# Minibinder interactions with dynein light chain

The target was dynein light chain from Digenea.

Target sequence: MPDVKALILSAEMDFDMQDEALQVAAEAVDRCTAPEEIPGYIKREFDNKHDAPWHCVVGKNFYSYFTYETDKFIFFTLRGKDFLLYKTPK

Starting binder sequence: EIVFNKDDDVYAETDDGPGDKLAIILNDGDNIVIVRFSLDPDRPSVFVDTKKLTKKEVKKILKIARKALKEHGFSKKEIKKIIKALAKALKKAL

A model of the two together, with the target as the first chain:
């Protein structure tokens, strides 16, 4: 997707879905008035377009541990923010 | 689990659930460490998705991994197998 300064730091995910994650994250940044709305926006888009449930974290200065479904994990930077997006099995 | 200081701009929409692999992310804003590994003790695999690690980071990752495996109900024997493979991979990234 044509979004300036996007960088995928780690991914276990199909290339088309990686591109979608970047696009949806850019949309979230553009459309959300409050930053706390951004993870919910991304989660809802992915839950609606793909098999739920998806999980999203946005920010810096955190540590996280979680389990995830194979091929459903991405961590990237975009617009000065760090994004974590992953799915767990139903 | 996501751990951050309340003064930091970190926002999350997450639920817990079982998965095939475990990821640990240390994000201090400037330095990001990402480690992912298989939860199958008989088929260990480890990915370290960052440049070189410090000894402090290795210790923290191993502590978090043990805690997470215990929380997910792994036996003492299973934890030993998974941690052995993880420690070996982390030592190579040191």

All structures and binding outcomes below were predicted in silico, from a model's assessment of the interface, and were not measured.

## The binder's first two strands and nearby contacts

The first design introduced Y11E into the starting binder, the initial parent sequence. Y11, in strand 1, had packed against target P35, E36 and P39 and formed a backbone hydrogen bond with target V58. Predicted binding was reduced, and the parent sequence was kept. E11 made no lasting contact and the binder shifted. Glutamate probably could not replace an aromatic ring against the prolines, and target E36 may have repelled it.

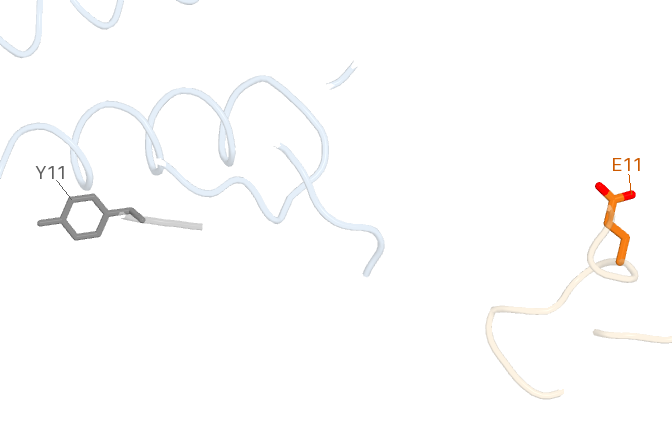
Y11E, with the old binder overlaid on the new pose, the old side chain gray and the new one orange; target residues, blue in these close-ups, are too distant to appear. Throughout, dashed lines are the polar contacts of just the one model drawn; some don't hold up in repeat predictions, and the text doesn't count them.

The second design combined P18L, L22P and A68V. Binder P18 had grazed target T67, T88 and P89, L22 in strand 2 had rested on target T67, and helical A68 on target Y65. It scored below the parent sequence. L18 and V68 kept similar contacts, whereas P22 only brushed the target. Proline lacks an amide hydrogen and may have distorted the strand, although its effect was not isolated.

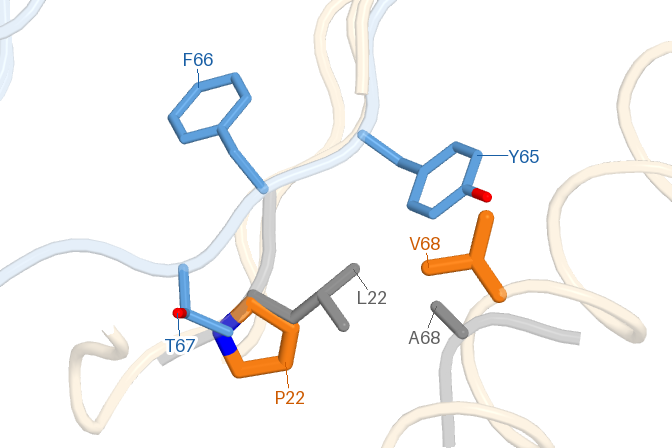
L22P and A68V beside target Y65, F66 and T67.

E1F, A12I and L26E followed together. Binder E1 had hydrogen-bonded to target S64 and Y65, A12 had packed on target V57, and L26 on target Y63. The calculation strongly disfavored this design. F1 had no persistent contact, and binder V3 lost target Y63, although I12 gained a backbone bond to that residue and E26 still lay against it. Both a loosened N-terminus and a charge placed against an aromatic ring could have contributed.

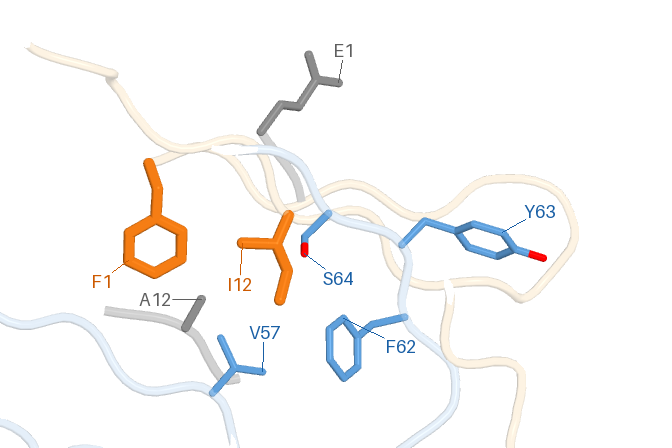
A12I and E1F near target V57, F62, Y63 and S64, with the old binder overlaid on the new pose.

The next design paired E13A with E71Q. In strand 1, E13 had lain against target P39, G40 and K43, with a backbone bond to target C56; helical E71 had packed on and hydrogen-bonded to target Y65. Predicted binding was reduced. The binder moved, A13 lost steady contact, and Q71 retained only the hydrogen bond. Removing a long acidic side chain from beside target K43 was one plausible cause.

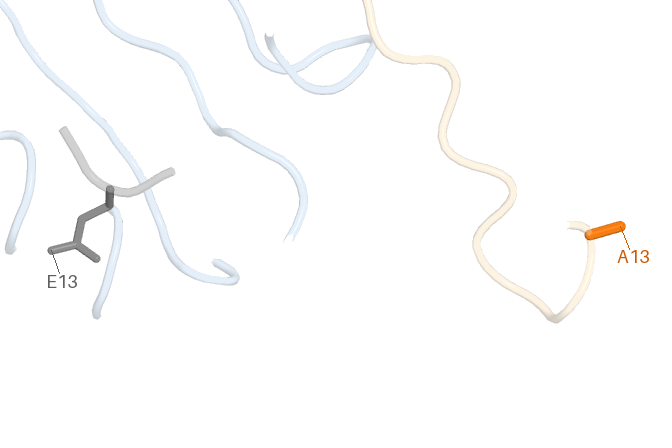
E13A, with the old binder overlaid on the new pose and no target residue near enough to show.

## The N-terminal loop and the sheet

I2R, K21L and N27F were introduced together. Binder I2 had packed on target V57 and F62. In strand 2, K21 had formed a salt bridge with target E12 and contacted target Y68, while N27 had hydrogen-bonded to target D82. Predicted binding was improved, and this design became the parent sequence. R2 hydrogen-bonded to target S64 and Y65, as binder E1 formerly had, and packed on target Y65 and F66. Binder V3 took over target V57 and F62, and F4 paired with the backbone of target Y63. L21 gave up the salt bridge, while F27 settled against target K60, F62, F75 and D82. The rearranged loop may have fitted better, but this design could not separate the edits.

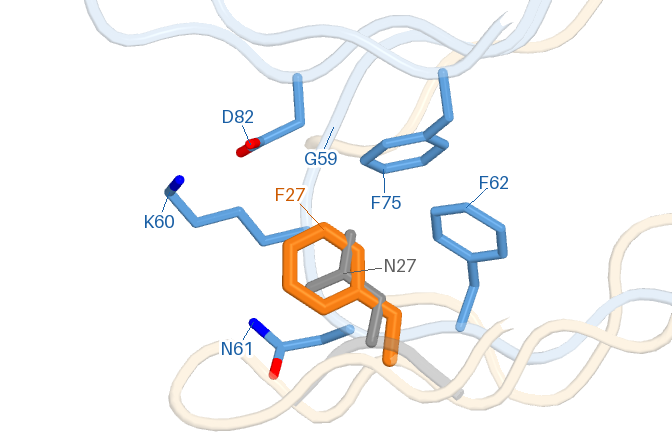
N27F among target G59, K60, N61, F62, F75 and D82.

Y11N was then combined with R36K. Binder Y11 had covered target P35, E36 and P39, and R36, in strand 3, had formed a salt bridge with target E12 beside target Y68 and F73. The design scored far below the parent sequence. N11 lost its hold, the binder shifted, and K36 hydrogen-bonded to target S10 but formed no salt bridge. As with Y11E, loss of the ring was a likely contributor.

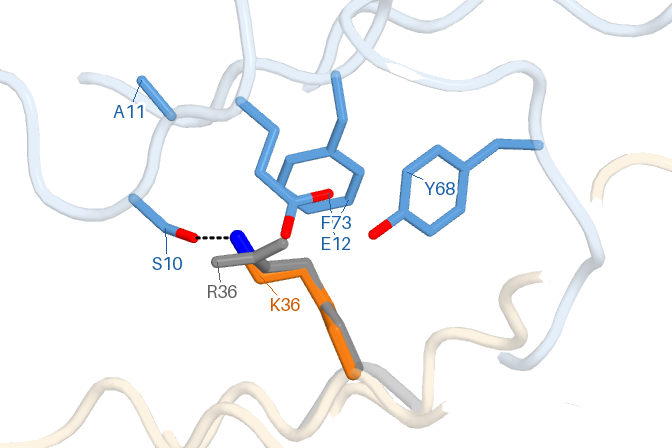
R36K beside target S10, A11, E12, Y68 and F73.

Another design carried N5G, Y11L and D20E. Binder N5 had touched target Y63, Y11 the same helical patch, and D20 had hydrogen-bonded to target Y68 and T70. Predicted binding was greatly reduced. In a displaced pose, neither G5 nor L11 held contact, and E20 exchanged its hydrogen bonds for packing on target P89. Hydrophobicity alone seemed insufficient at position 11, though the accompanying edits clouded that inference.

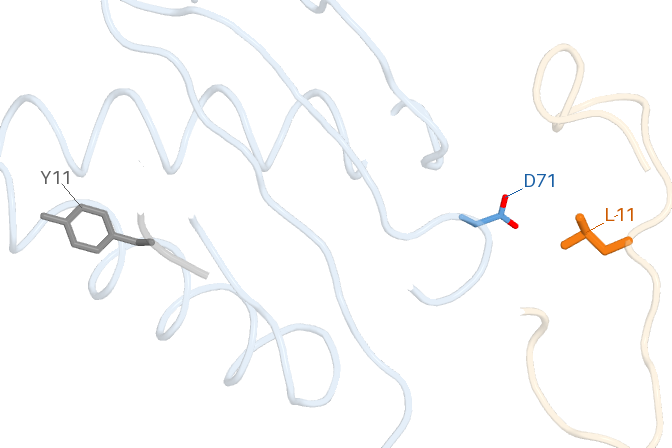
Y11L near target D71, with the old binder overlaid on the new pose.

N5V alone altered the loop residue that had rested on target Y63. It was strongly disfavored by the calculation. V5 merely grazed target F62, and hydrogen bonds from binder R2 to the target Y65 backbone and from binder D7 to target N61 were lost. Asparagine may have supported a loop shape that neither branched valine nor flexible glycine maintained.

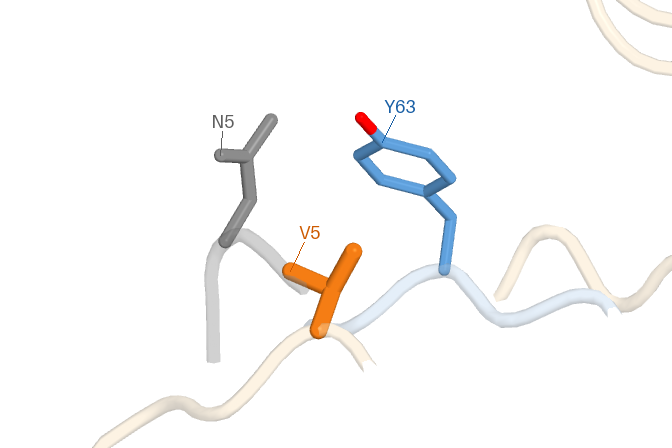
N5V near target Y63, with the old binder overlaid on the new pose.

## The aromatic surfaces of the target

I25M and D49E came next. Binder I25, in strand 2, had packed against target F66, F73, F75 and L84, and D49, in strand 4, had packed on and hydrogen-bonded to target S10. The pair scored well below the parent sequence. M25 lost target F73 but kept its backbone bond to target S64, and E49 retained only its hydrogen bond. Longer, more flexible side chains may have fitted less snugly, although these modest changes did not fully explain so large a decline.

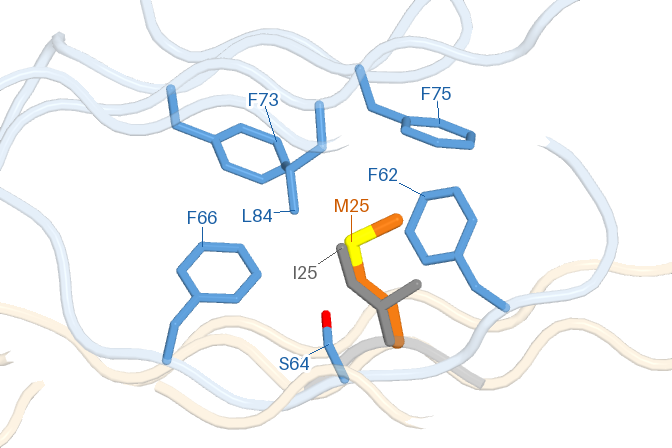
I25M among target F62, S64, F66, F73, F75 and L84.

L26A and I64M changed strand and helix residues that had both packed on target Y63, with binder I64 also touching target Y65. Predicted binding was sharply reduced. The complex could not be modelled with confidence, so new contacts could not be assigned. The edits may have disrupted a hydrophobic surface that the binder's sheet and helix presented jointly.

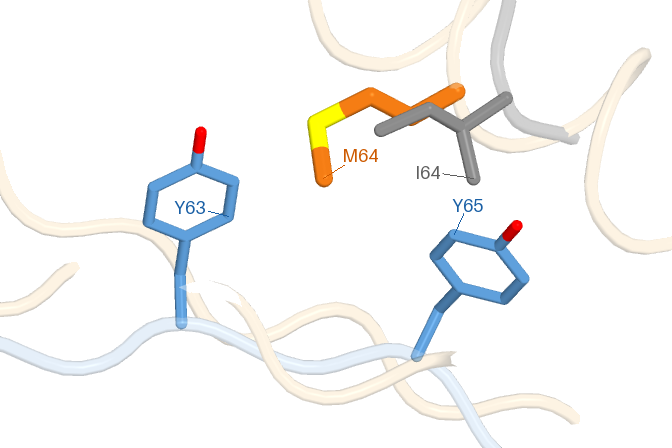
I64M beside target Y63 and Y65.

The following design contained R2H and L21Y. Binder R2 had engaged target S64, Y65 and F66, and L21 had packed on target Y68 and T70. The calculation disfavored it. H2 still bonded to target S64 and Y65 but did not reach target F66, while Y21 kept the contacts of leucine. Binder D7 lost its backbone bond to target N61. These small differences gave no clear explanation.

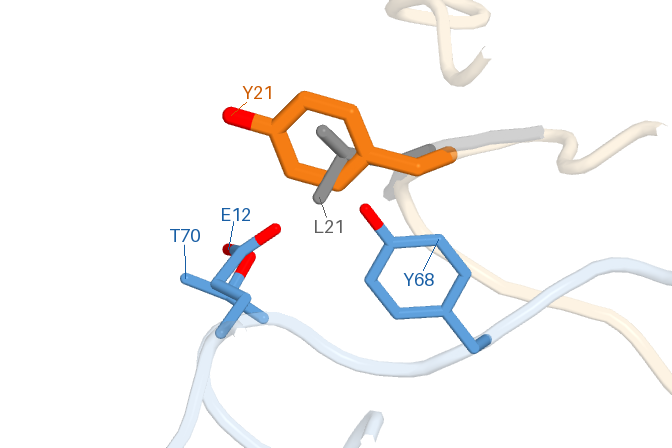
L21Y beside target E12, Y68 and T70.

## The target's helix and strand edges

E13K reversed the charge of the binder residue that had lain on target P39 and G40 and paired with target C56. This design scored far below the parent sequence. K13 made no sustained contact, and binder R2 and V3 also lost interactions. Repulsion from nearby target K43 was a likely reason, consistent with a preference for an acidic side chain here.

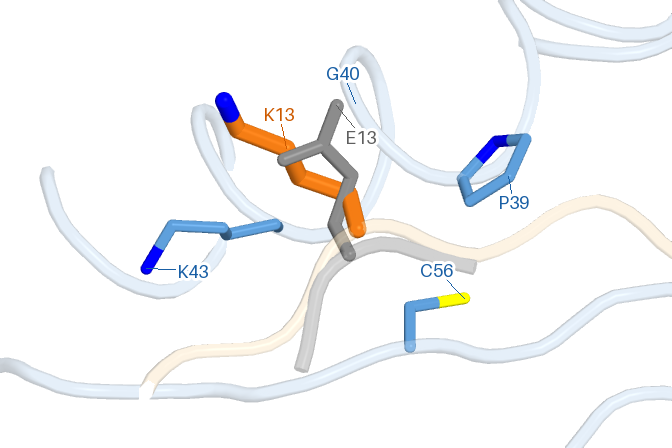
E13K near target P39, G40, K43 and C56.

V3M was paired with I34E. Binder V3 had packed on target V57 and F62, and I34, in strand 3, on target S10, F73 and F75. Predicted binding was greatly reduced, and the model found no reliable placement for the binder. Burying a carboxylate against phenylalanines would be costly, but the methionine could also have been responsible.

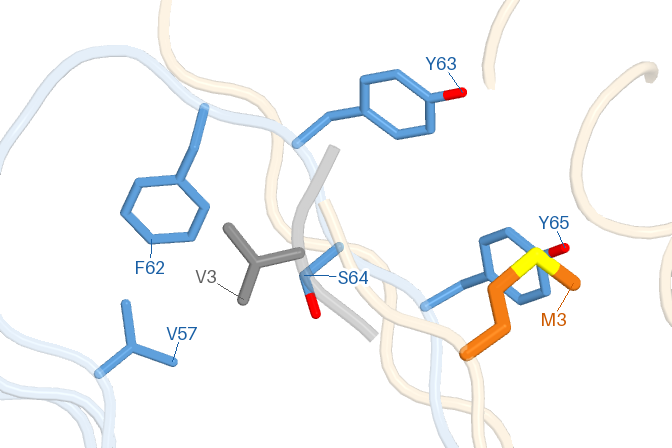
V3M near target V57, F62, Y63, S64 and Y65, with the variant overlaid on the parent's pose.

V3E, D7E and H72Y were then made together. Besides the contacts of binder V3 with target V57 and F62, D7 had hydrogen-bonded to target N61 and helical H72 had packed on target T67. The design was disfavored relative to the parent sequence. Y72 kept its contact, but the binder shifted and both glutamates disengaged. A charge probably suited the nonpolar site of V3 poorly, and the longer E7 may have missed target N61.

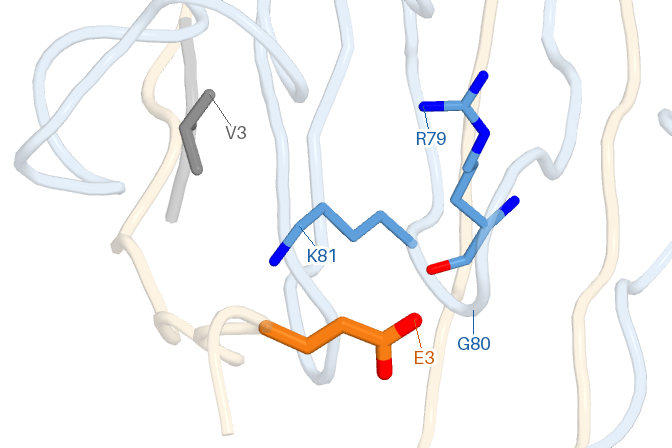
V3E near target R79, G80 and K81, with the old binder overlaid on the new pose.

## Strand 2, the binder helix and their surroundings

A23G removed a methyl group from strand 2 that had packed against target F66, Y68 and F73. The design scored above the parent sequence and replaced it. G23 kept the backbone bond to target F66 but lost the packing, and binder I34 and L39 also lost contacts. The contacts therefore did not account for the gain, though glycine may have relieved crowding against the aromatic rings.

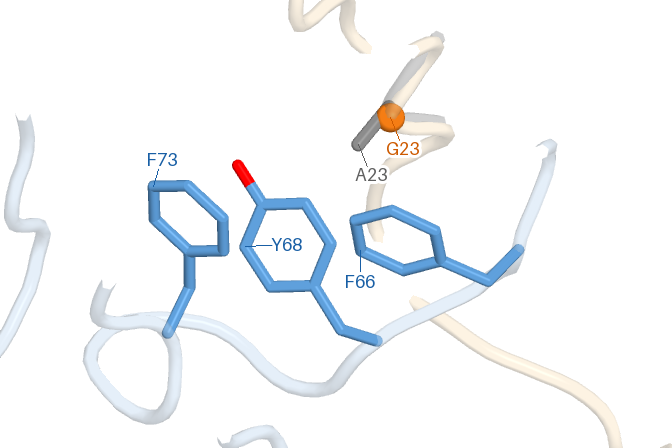
A23G beside target F66, Y68 and F73.

K67Y changed a residue of the binder helix that had only skimmed target Y65. Predicted binding was reduced. Y67 packed on target Y65, while binder E71 ceased to do so. The new ring appeared to compete with an existing contact.

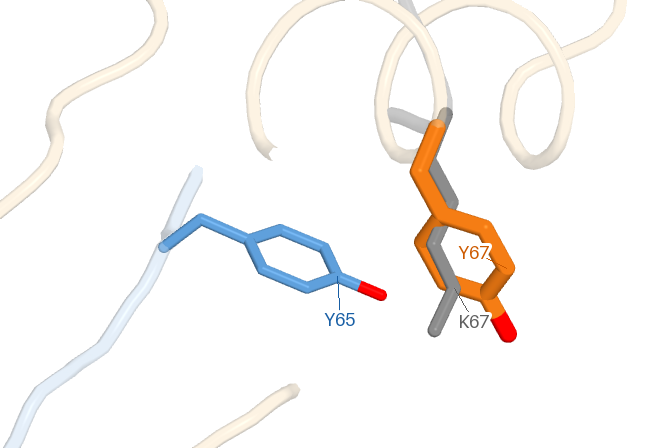
K67Y beside target Y65.

V10A, E13A and E71M formed the next design. Binder V10 had packed on target G59, K60 and F62, E13 on target P39, G40 and K43, and E71 had hydrogen-bonded to target Y65. The calculation strongly disfavored the combination. A10 lost target K60, and M71 hardly met target Y65. A13 this time stayed in place, losing only target G40. Reduced packing, the missing charge and the lost hydrogen bond may all have contributed.

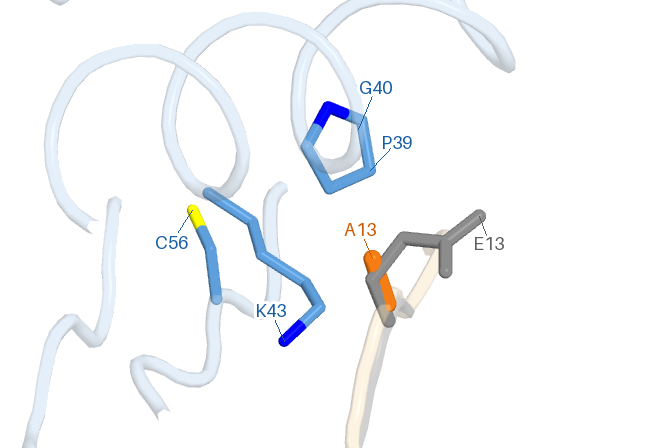
E13A beside target P39, G40, K43 and C56.

L21K and F27N restored the starting residues in strand 2. Binder L21 had packed on target Y68 and T70, and F27 on target K60, F62, F75 and D82. Predicted binding was improved, and both edits were retained. K21 regained its salt bridge with target E12, and N27 hydrogen-bonded to target D82 while pairing with the backbone of target F62. Polar partners apparently suited these acidic residues, although neither edit was tested alone. The result also suggested that I2R had driven the earlier gain.

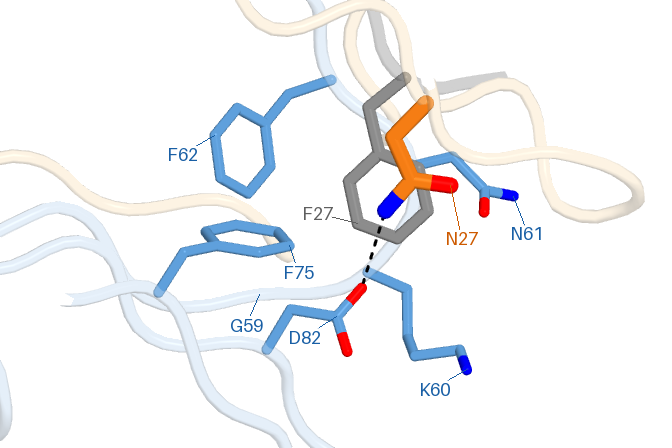
F27N among target G59, K60, N61, F62, F75 and D82.

## What the predictions favored

This last design was the best overall. It differed from the starting binder only by I2R and A23G, yet scored far above it, with a confidently predicted interface.

Final binder sequence: ERVFNKDDDVYAETDDGPGDKLGIILNDGDNIVIVRFSLDPDRPSVFVDTKKLTKKEVKKILKIARKALKEHGFSKKEIKKIIKALAKALKKAL

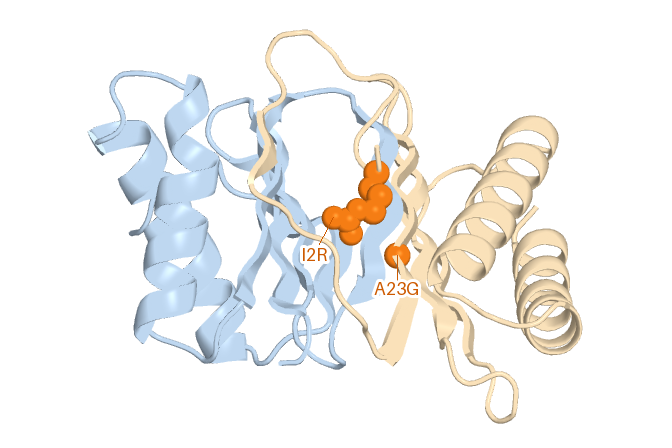
The final complex, with the target pale blue, the binder pale orange and side chains that differ from the start as orange spheres.

The predictions favored a binder that paired backbones with the target in two places: strand 1 with target C56 and V58, and strand 2 with target F62, S64, F66 and Y68. Strand 1 did best with tyrosine at position 11, against target P35 and P39, and glutamate at 13, near target K43. Strand 2 did best with glycine at 23 and, taken together, lysine at 21 and asparagine at 27, facing target E12 and D82. In the N-terminal loop, arginine at 2 and asparagine at 5 were favored.

On the evidence of combined edits, the calculation also favored branched hydrophobic residues at binder positions 3, 25, 26, 34 and 64, against the target's aromatic surfaces. Binder D20, R36 and E71 supplied polar contacts to target T70, E12 and Y65, respectively.

The predictions argued against removing the ring at binder position 11, placing lysine at 13 or valine at 5, and adding tyrosine at 67. Less certainly, they disfavored proline in strand 2 and acidic side chains at the hydrophobic positions.